Designing a minibinder for a plasmid stabilization protein

How can a small helical protein grip a surface where hydrophobic side chains lie among charged ones and exposed backbone? Covering the former is favorable, but polar groups stripped of water need new partners. The target posing this problem is a plasmid stabilization system protein from the Terrabacteria group.

Target sequence: MSNWQYILLKPAERYLKRIQPKQRQRIFQELDRLLSDPTQVDFKKLEGRTGYRLRVGSYRILIEINREEYLFIITNIGSRGDIYK

Starting binder, 84 residues: DELVEELIRLVREFADIIKNEEDNKETGVRAYRINRKIRRIVRRLSPEKRREVREEARALLDAAWEAKGNFTQMEQLIRVVLDQ

All structures and mutation effects here are computed by a predictive model, and none is measured.

Trial 1. The starting binder is the first baseline. Its loop residue Asn70 only grazes target Lys10, Glu13 and Lys17. What does Asn70→Phe do?

Prediction: The design ranks higher and becomes the baseline. Phe70 rests against target Lys17, whose long hydrocarbon stem probably suits a ring. Binder Met74 replaces Gln73 against target Ile7, while binder Thr72 loses a hydrogen bond to target Glu13.

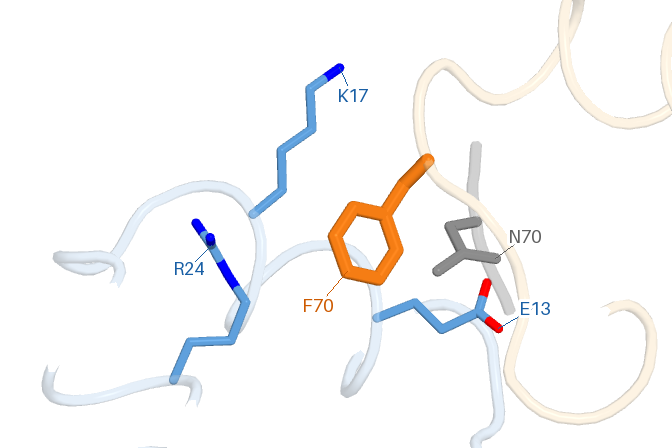
Asn70→Phe near target Glu13, Lys17 and Arg24, with the old side chain overlaid in gray, the new in orange and target residues in blue. Dashes in these pictures mark polar contacts in a single prediction; the text counts only contacts that most of the models share.

Trial 2. In another binder loop, Asp23 lies against target Leu9 and Lys10 and hydrogen-bonds to the Lys10 backbone. How does Asp23→Asn fare?

Prediction: It ranks lower, so Asp23 stays. Asparagine keeps the packing but bonds to the backbone of target Leu8 instead, an exchange that does not clearly explain the loss.

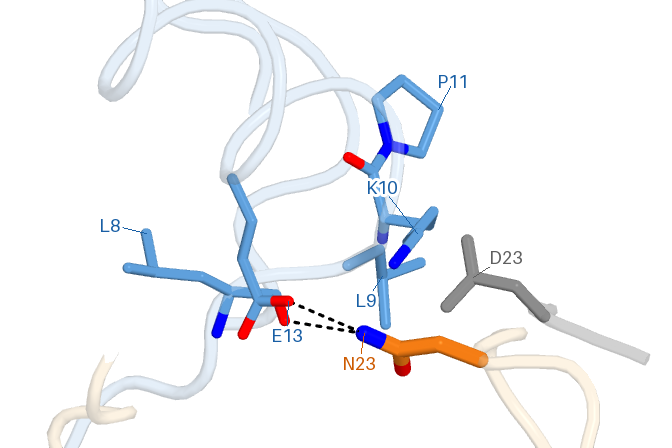
Asp23→Asn beside target Leu8, Leu9 and Lys10.

Trial 3. Binder loop residue Phe71 now only brushes target Glu13. What follows from Phe71→Trp?

Prediction: The mutation is predicted to be neutral and is not kept. Trp71 bonds to target Glu13 through its backbone, while binder Phe70 loses its packing on target Lys17. These effects may cancel.

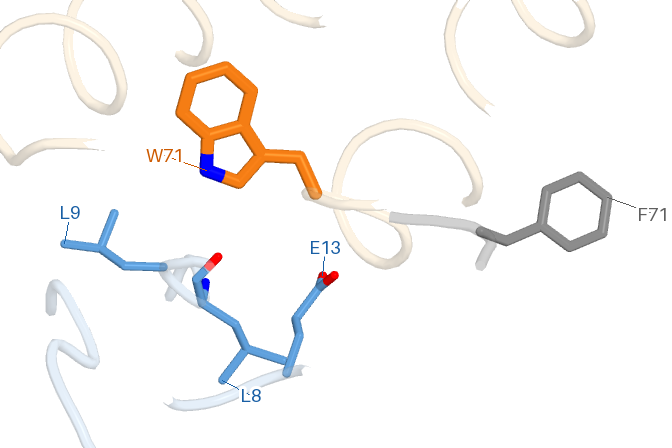
Phe71→Trp near target Leu8, Leu9 and Glu13.

Trial 4. Gly69, in the same loop, makes faint contact with target Lys17. Does Gly69→Pro matter?

Prediction: Proline is predicted to be tolerated, but the baseline is unchanged. It has no lasting target contact, and binder Gln73 gains a backbone hydrogen bond to target Glu13. This version of the loop seems to accept a rigid residue.

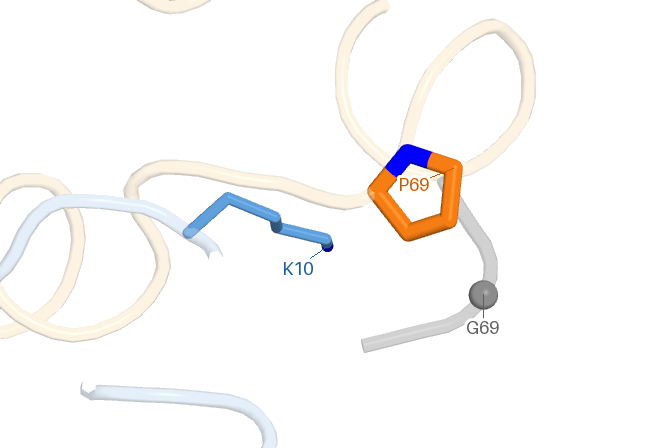
Gly69→Pro with target Lys10.

Trial 5. Binder Asp23 contacts target Leu9 and Lys10, and binder Phe70 leans on target Lys17. What about Asp23→Arg/Phe70→Leu?

Prediction: The pair ranks far worse and is dropped. Arg23 bonds to the backbone of target Leu8 and Lys10 and forms a salt bridge with Glu13, while Leu70 meets target Glu13 and Lys17. These plausible contacts do not account for the fall.

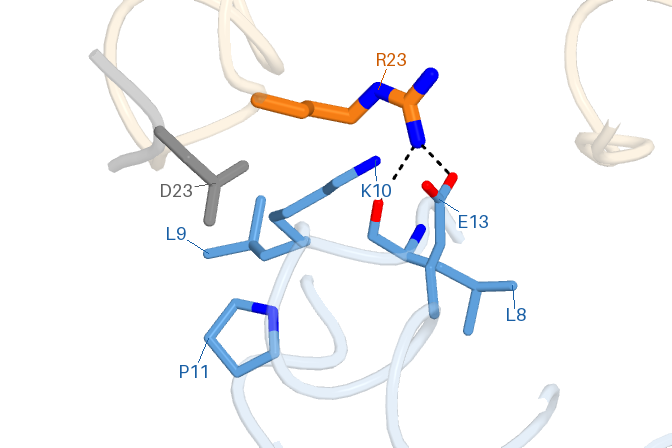
Asp23→Arg among target Leu8, Lys10 and Glu13.

Trial 6. Tyr32, on binder helix 2, covers target Gln5, Ile7 and Leu71. Gln73, on helix 4, touches target Tyr6 and Leu8 and bonds to the Tyr6 backbone. How does Tyr32→Phe/Gln73→Arg compare?

Prediction: This pair is predicted to be advantageous, and both mutations enter the baseline. Phe32 covers the same patch, suggesting that the hydroxyl is dispensable. Arg73 keeps the bond to target Tyr6 and adds one to Gln5, while binder Arg36 gains one to the backbone of target Glu69. Arginine's reach may help along this strand, though neither mutation is tested alone.

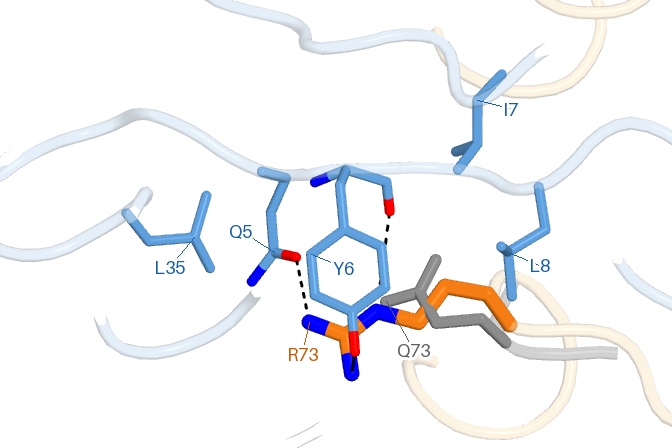
Gln73→Arg along target Gln5, Tyr6, Ile7 and Leu8.

Trial 7. Binder loop residue Asn24 skims target Leu9, and Met74 on helix 4 sits against target Ile7. What does Asn24→Trp/Met74→Tyr do?

Prediction: It is predicted to be severely damaging and is discarded. The model cannot place the binder reliably, so crowding by the larger rings is only a guess.

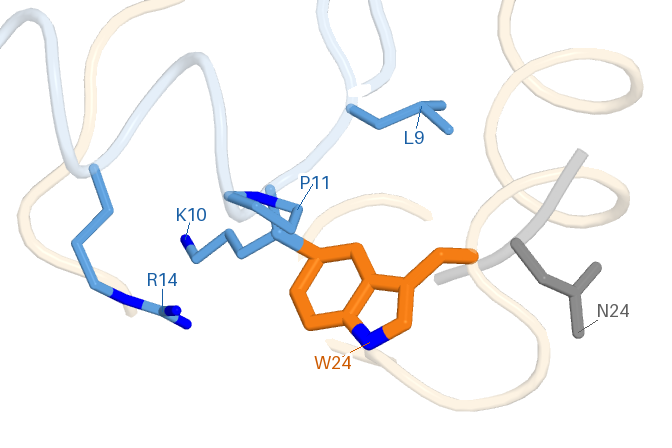
Asn24→Trp with target Leu9, Lys10, Pro11 and Arg14.

Trial 8. Lys25, on binder helix 2, forms a salt bridge with target Glu64. What is the effect of Lys25→Glu?

Prediction: It is predicted to weaken binding greatly, and lysine stays. Glu25 touches target Glu64 and Ile73, so attraction probably gives way to repulsion between carboxylates. Binder Arg73 also loses its hydrogen bonds to target Gln5 and Tyr6.

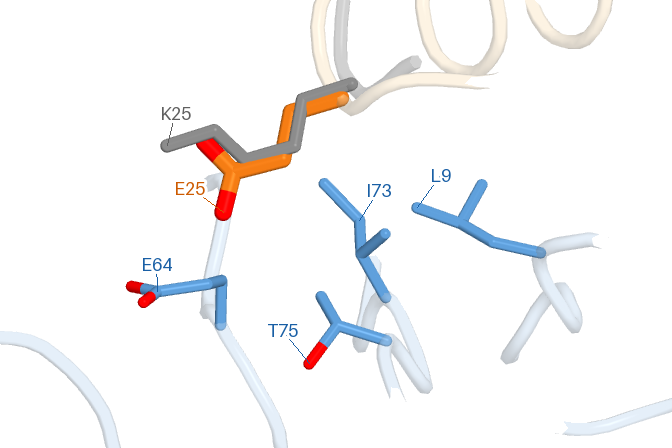
Lys25→Glu near target Glu64 and Ile73.

Trial 9. Binder Asp23 still contacts target Leu9 and Lys10, and binder Phe71 still brushes target Glu13. How does Asp23→Asn/Phe71→Trp fare?

Prediction: The design ranks far higher and becomes the baseline. Asn23 bonds to the backbone of target Leu8, and its own backbone pairs with that of target Lys10. Trp71 hardly touches the target, but binder Glu22 gains a salt bridge to target Lys10 and binder Phe70 settles against target Glu13. An amide can donate a hydrogen bond where a carboxylate cannot, which may help seat the loop. Yet on an earlier baseline Asn23 alone ranks lower and Trp71 alone is neutral, so the gain seems to depend on their combination, on the trial 6 mutations, or both.

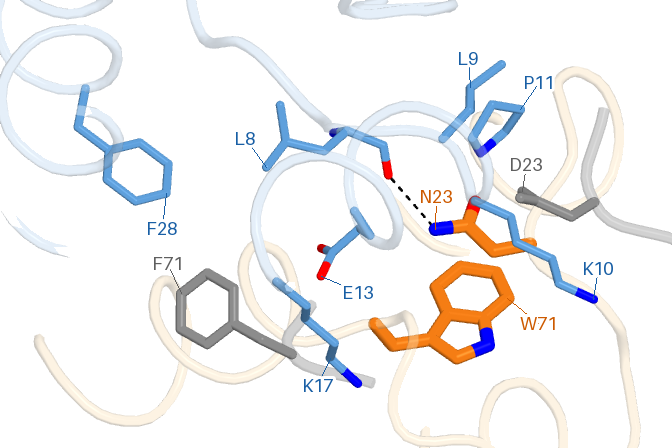
Asp23→Asn/Phe71→Trp with target Leu8, Leu9, Lys10 and Glu13.

Trial 10. Binder Ala63 on helix 3 and Gln76 on helix 4 have no persistent target contact. Does Ala63→Glu/Gln76→Glu matter?

Prediction: It is predicted to be strongly deleterious and is rejected. Neither glutamate engages the target, yet binder Phe70 loses its packing on target Lys10 and Arg14, and binder Thr72 loses a bond to target Glu13. The added charge may disturb the nearby loop indirectly.

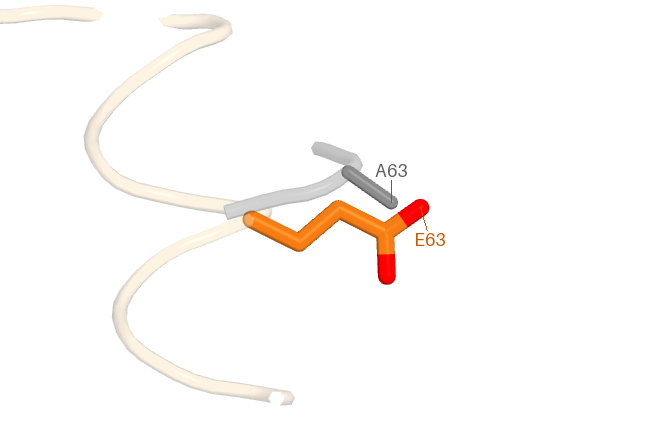
Ala63→Glu, with no target residue close enough to show.

Trial 11. Binder Asn24 lightly touches target Leu9, while binder Arg73 hydrogen-bonds to target Gln5, Tyr6 and Glu13. What follows from Asn24→Gln/Arg73→Leu?

Prediction: The pair ranks much lower, and the baseline stands. The binder shifts, with Gln24 bonding to the backbone of target Lys10 and Leu73 meeting target Ile7. Binder Glu22 loses its salt bridge, and Asn23 its bond to target Leu8. Leucine's side chain cannot hydrogen-bond, which may contribute.

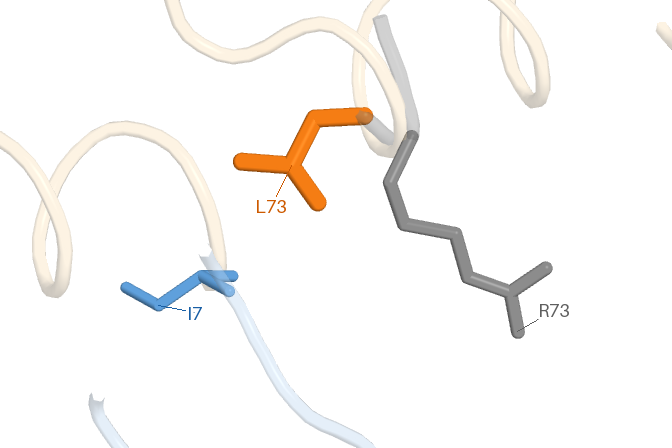
Arg73→Leu beside target Ile7, with the old binder overlaid on the new pose.

Trial 12. Gly28 on binder helix 2 grazes target Ile7, and the backbone of binder Gly69 now bonds to target Lys17. What about Gly28→Ala/Gly69→Pro?

Prediction: A large weakening of binding is predicted, so both glycines stay. Ala28 presses on target Ile7, Pro69 loses the bond to target Lys17, and binder Glu22 loses its salt bridge. Proline is tolerated in trial 4, so either the loop now needs glycine or the methyl at position 28 may crowd the interface.

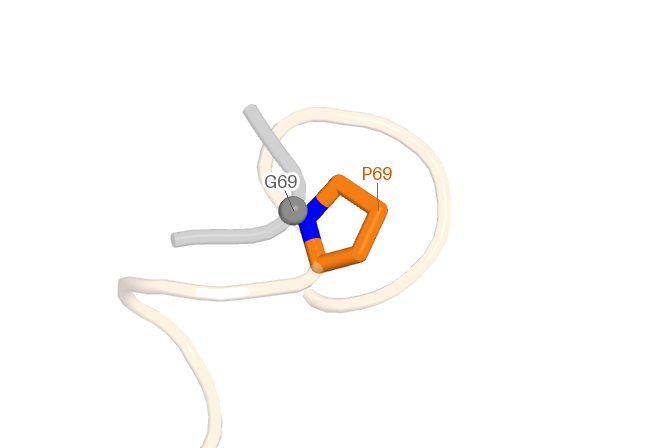
Gly69→Pro, with no target residue within drawing range.

Trial 13. Arg30 on binder helix 2 makes no sustained target contact. How does Arg30→Lys compare?

Prediction: It ranks about level and is not adopted. Lysine also stays clear of the target and preserves the charge, which probably explains the indifference.

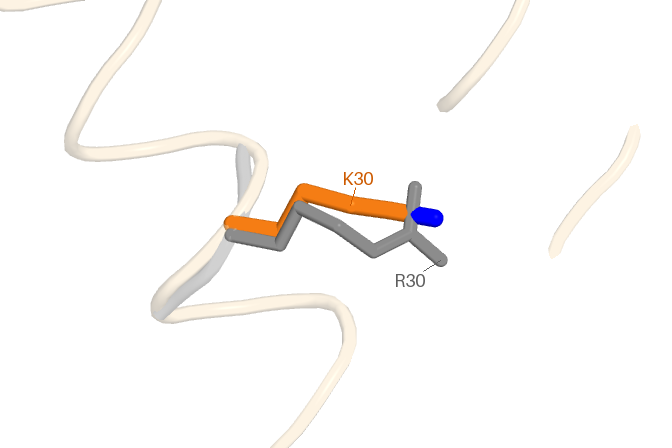
Arg30→Lys, with no target residue near enough to draw.

Trial 14. Binder Phe70 lies across target Lys10, Glu13 and Arg14, and binder Arg73 bonds to target Gln5 and Tyr6. What does Phe70→His/Arg73→Met do?

Prediction: The pair is predicted to be highly damaging and is dropped. His70 packs only against target Lys10. Met73 retains packing on target Tyr6 and Leu8 but lacks arginine's side-chain hydrogen bonds. Either loss could be responsible.

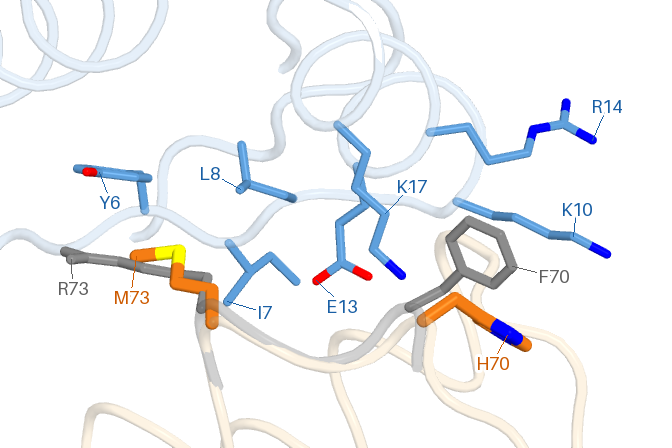
Phe70→His/Arg73→Met with target Tyr6, Leu8, Lys10, Glu13 and Arg14.

Trial 15. Binder loop residue Glu22 pairs with target Lys10, and Val29 on helix 2 skirts target Ile7, Asn66, Glu69, Leu71 and Ile73. How does Glu22→Gln/Val29→Gly fare?

Prediction: It ranks far worse and is set aside. No trustworthy arrangement of the complex emerges. The lost charge or a helix loosened by glycine could be the cause.

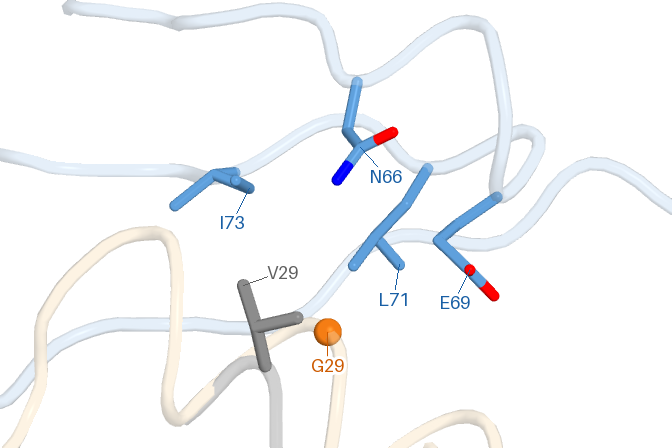
Val29→Gly near target Asn66, Glu69, Leu71 and Ile73.

Trial 16. Binder Glu22 both packs against target Lys10 and complements its charge. What is the effect of Glu22→Pro?

Prediction: Proline is predicted to be very deleterious and is not kept. It makes no stable target contact, and binder Phe70 moves from target Lys10 and Arg14 to Leu16, Lys17 and Phe28. The missing salt bridge is a likely cause, perhaps compounded by a constrained backbone.

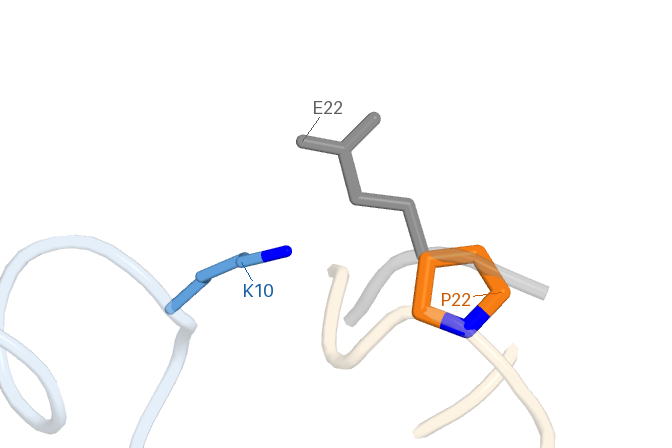
Glu22→Pro beside target Lys10.

Trial 17. Starting from the same contact with target Lys10, what does Glu22→Leu do?

Prediction: Leucine also ranks far lower, so Glu22 remains. The binder shifts, and Leu22 meets target Ile7 and Leu9 and pairs backbones with Lys10, while binder Asn23 loses its bonds to the target backbone. Together, proline and leucine suggest that glutamate holds this loop in register.

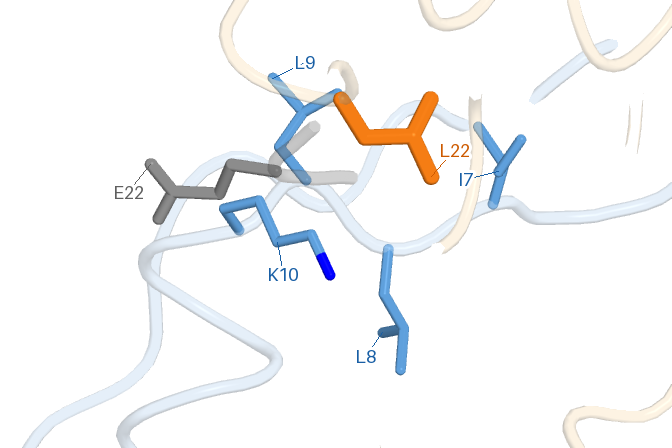
Glu22→Leu along target Ile7, Leu8, Leu9 and Lys10.

Trial 18. Lys19 on binder helix 1 has no regular target partner, and binder Met74 rests on target Ile7. What about Lys19→Val/Met74→Leu?

Prediction: The design ranks much worse and is rejected. Val19 remains out of contact and Leu74 still meets target Ile7, so the local contacts explain little. Binder Glu22 and Phe70 both lose packing on target Lys10, hinting at an indirect effect.

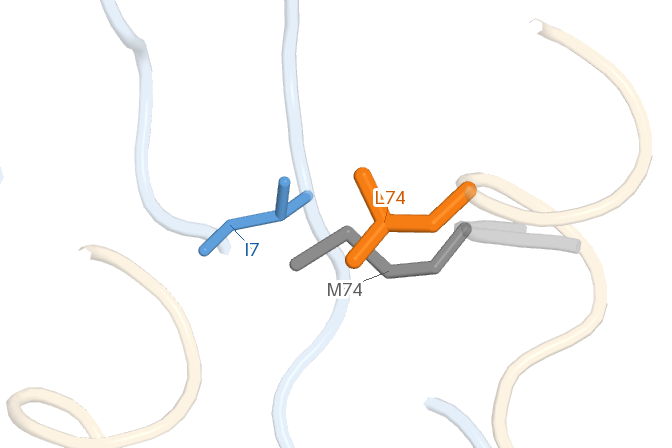
Met74→Leu beside target Ile7.

Trial 19. Binder Glu22 bridges to target Lys10, and binder Gly28 sits just within reach of target Ile7. How does Glu22→Gln/Gly28→Pro compare?

Prediction: It is predicted to weaken binding sharply and is discarded. Gln22 scarcely reaches target Lys10, Pro28 contacts target Leu9, and binder Asn23 loses its bonds to the target backbone. Both the lost charge and a proline within a helix may contribute.

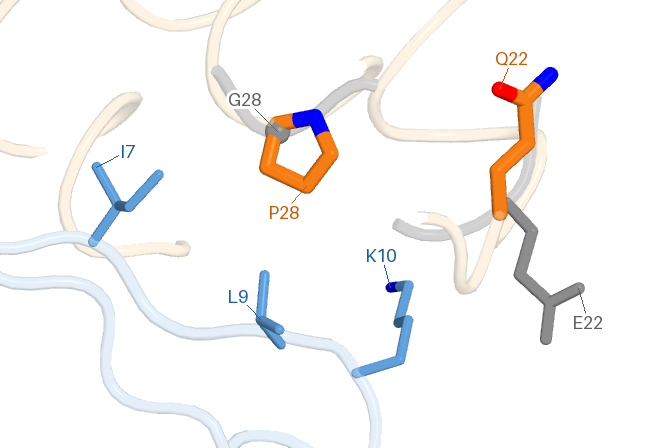
Glu22→Gln/Gly28→Pro with target Ile7, Leu9 and Lys10.

The best design is the baseline from trial 9. It carries Asp23→Asn/Tyr32→Phe/Asn70→Phe/Phe71→Trp/Gln73→Arg and ranks far above the start, with a confidently predicted interface.

Final sequence: DELVEELIRLVREFADIIKNEENNKETGVRAFRINRKIRRIVRRLSPEKRREVREEARALLDAAWEAKGFWTRMEQLIRVVLDQ

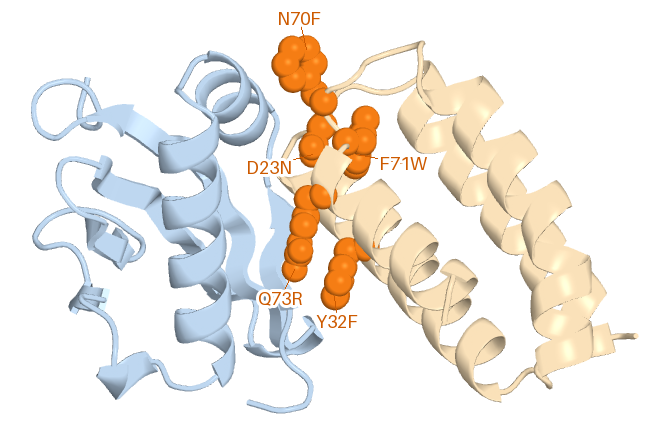
The final complex, with the target pale blue, the binder pale orange and the mutated side chains as orange spheres.

The predictions favor a binder that hydrogen-bonds along the target from Gln5 to Lys10. On the binder, this means a long donor, Arg73, and an amide, Asn23, whose benefit appears only alongside Trp71 in a design with Phe32 and Arg73. Hydrophobic cover comes from binder Phe32 and Met74 around target Ile7, and from binder Phe70 across target Lys10, Glu13 and Arg14. Opposite charges complete the interface: binder Glu22 meets target Lys10, binder Lys25 meets target Glu64, and binder Arg33 and Arg36, never varied here, meet target Glu69.

The predictions most clearly disfavor reversing the charge of binder Lys25 or making Glu22 nonpolar. Paired mutations also caution against a nonpolar side chain at binder position 73, bulky rings at 24 and 74, and replacing Gly28. They favor keeping the existing polar network intact, since a mutation can add contacts of its own and still rank lower.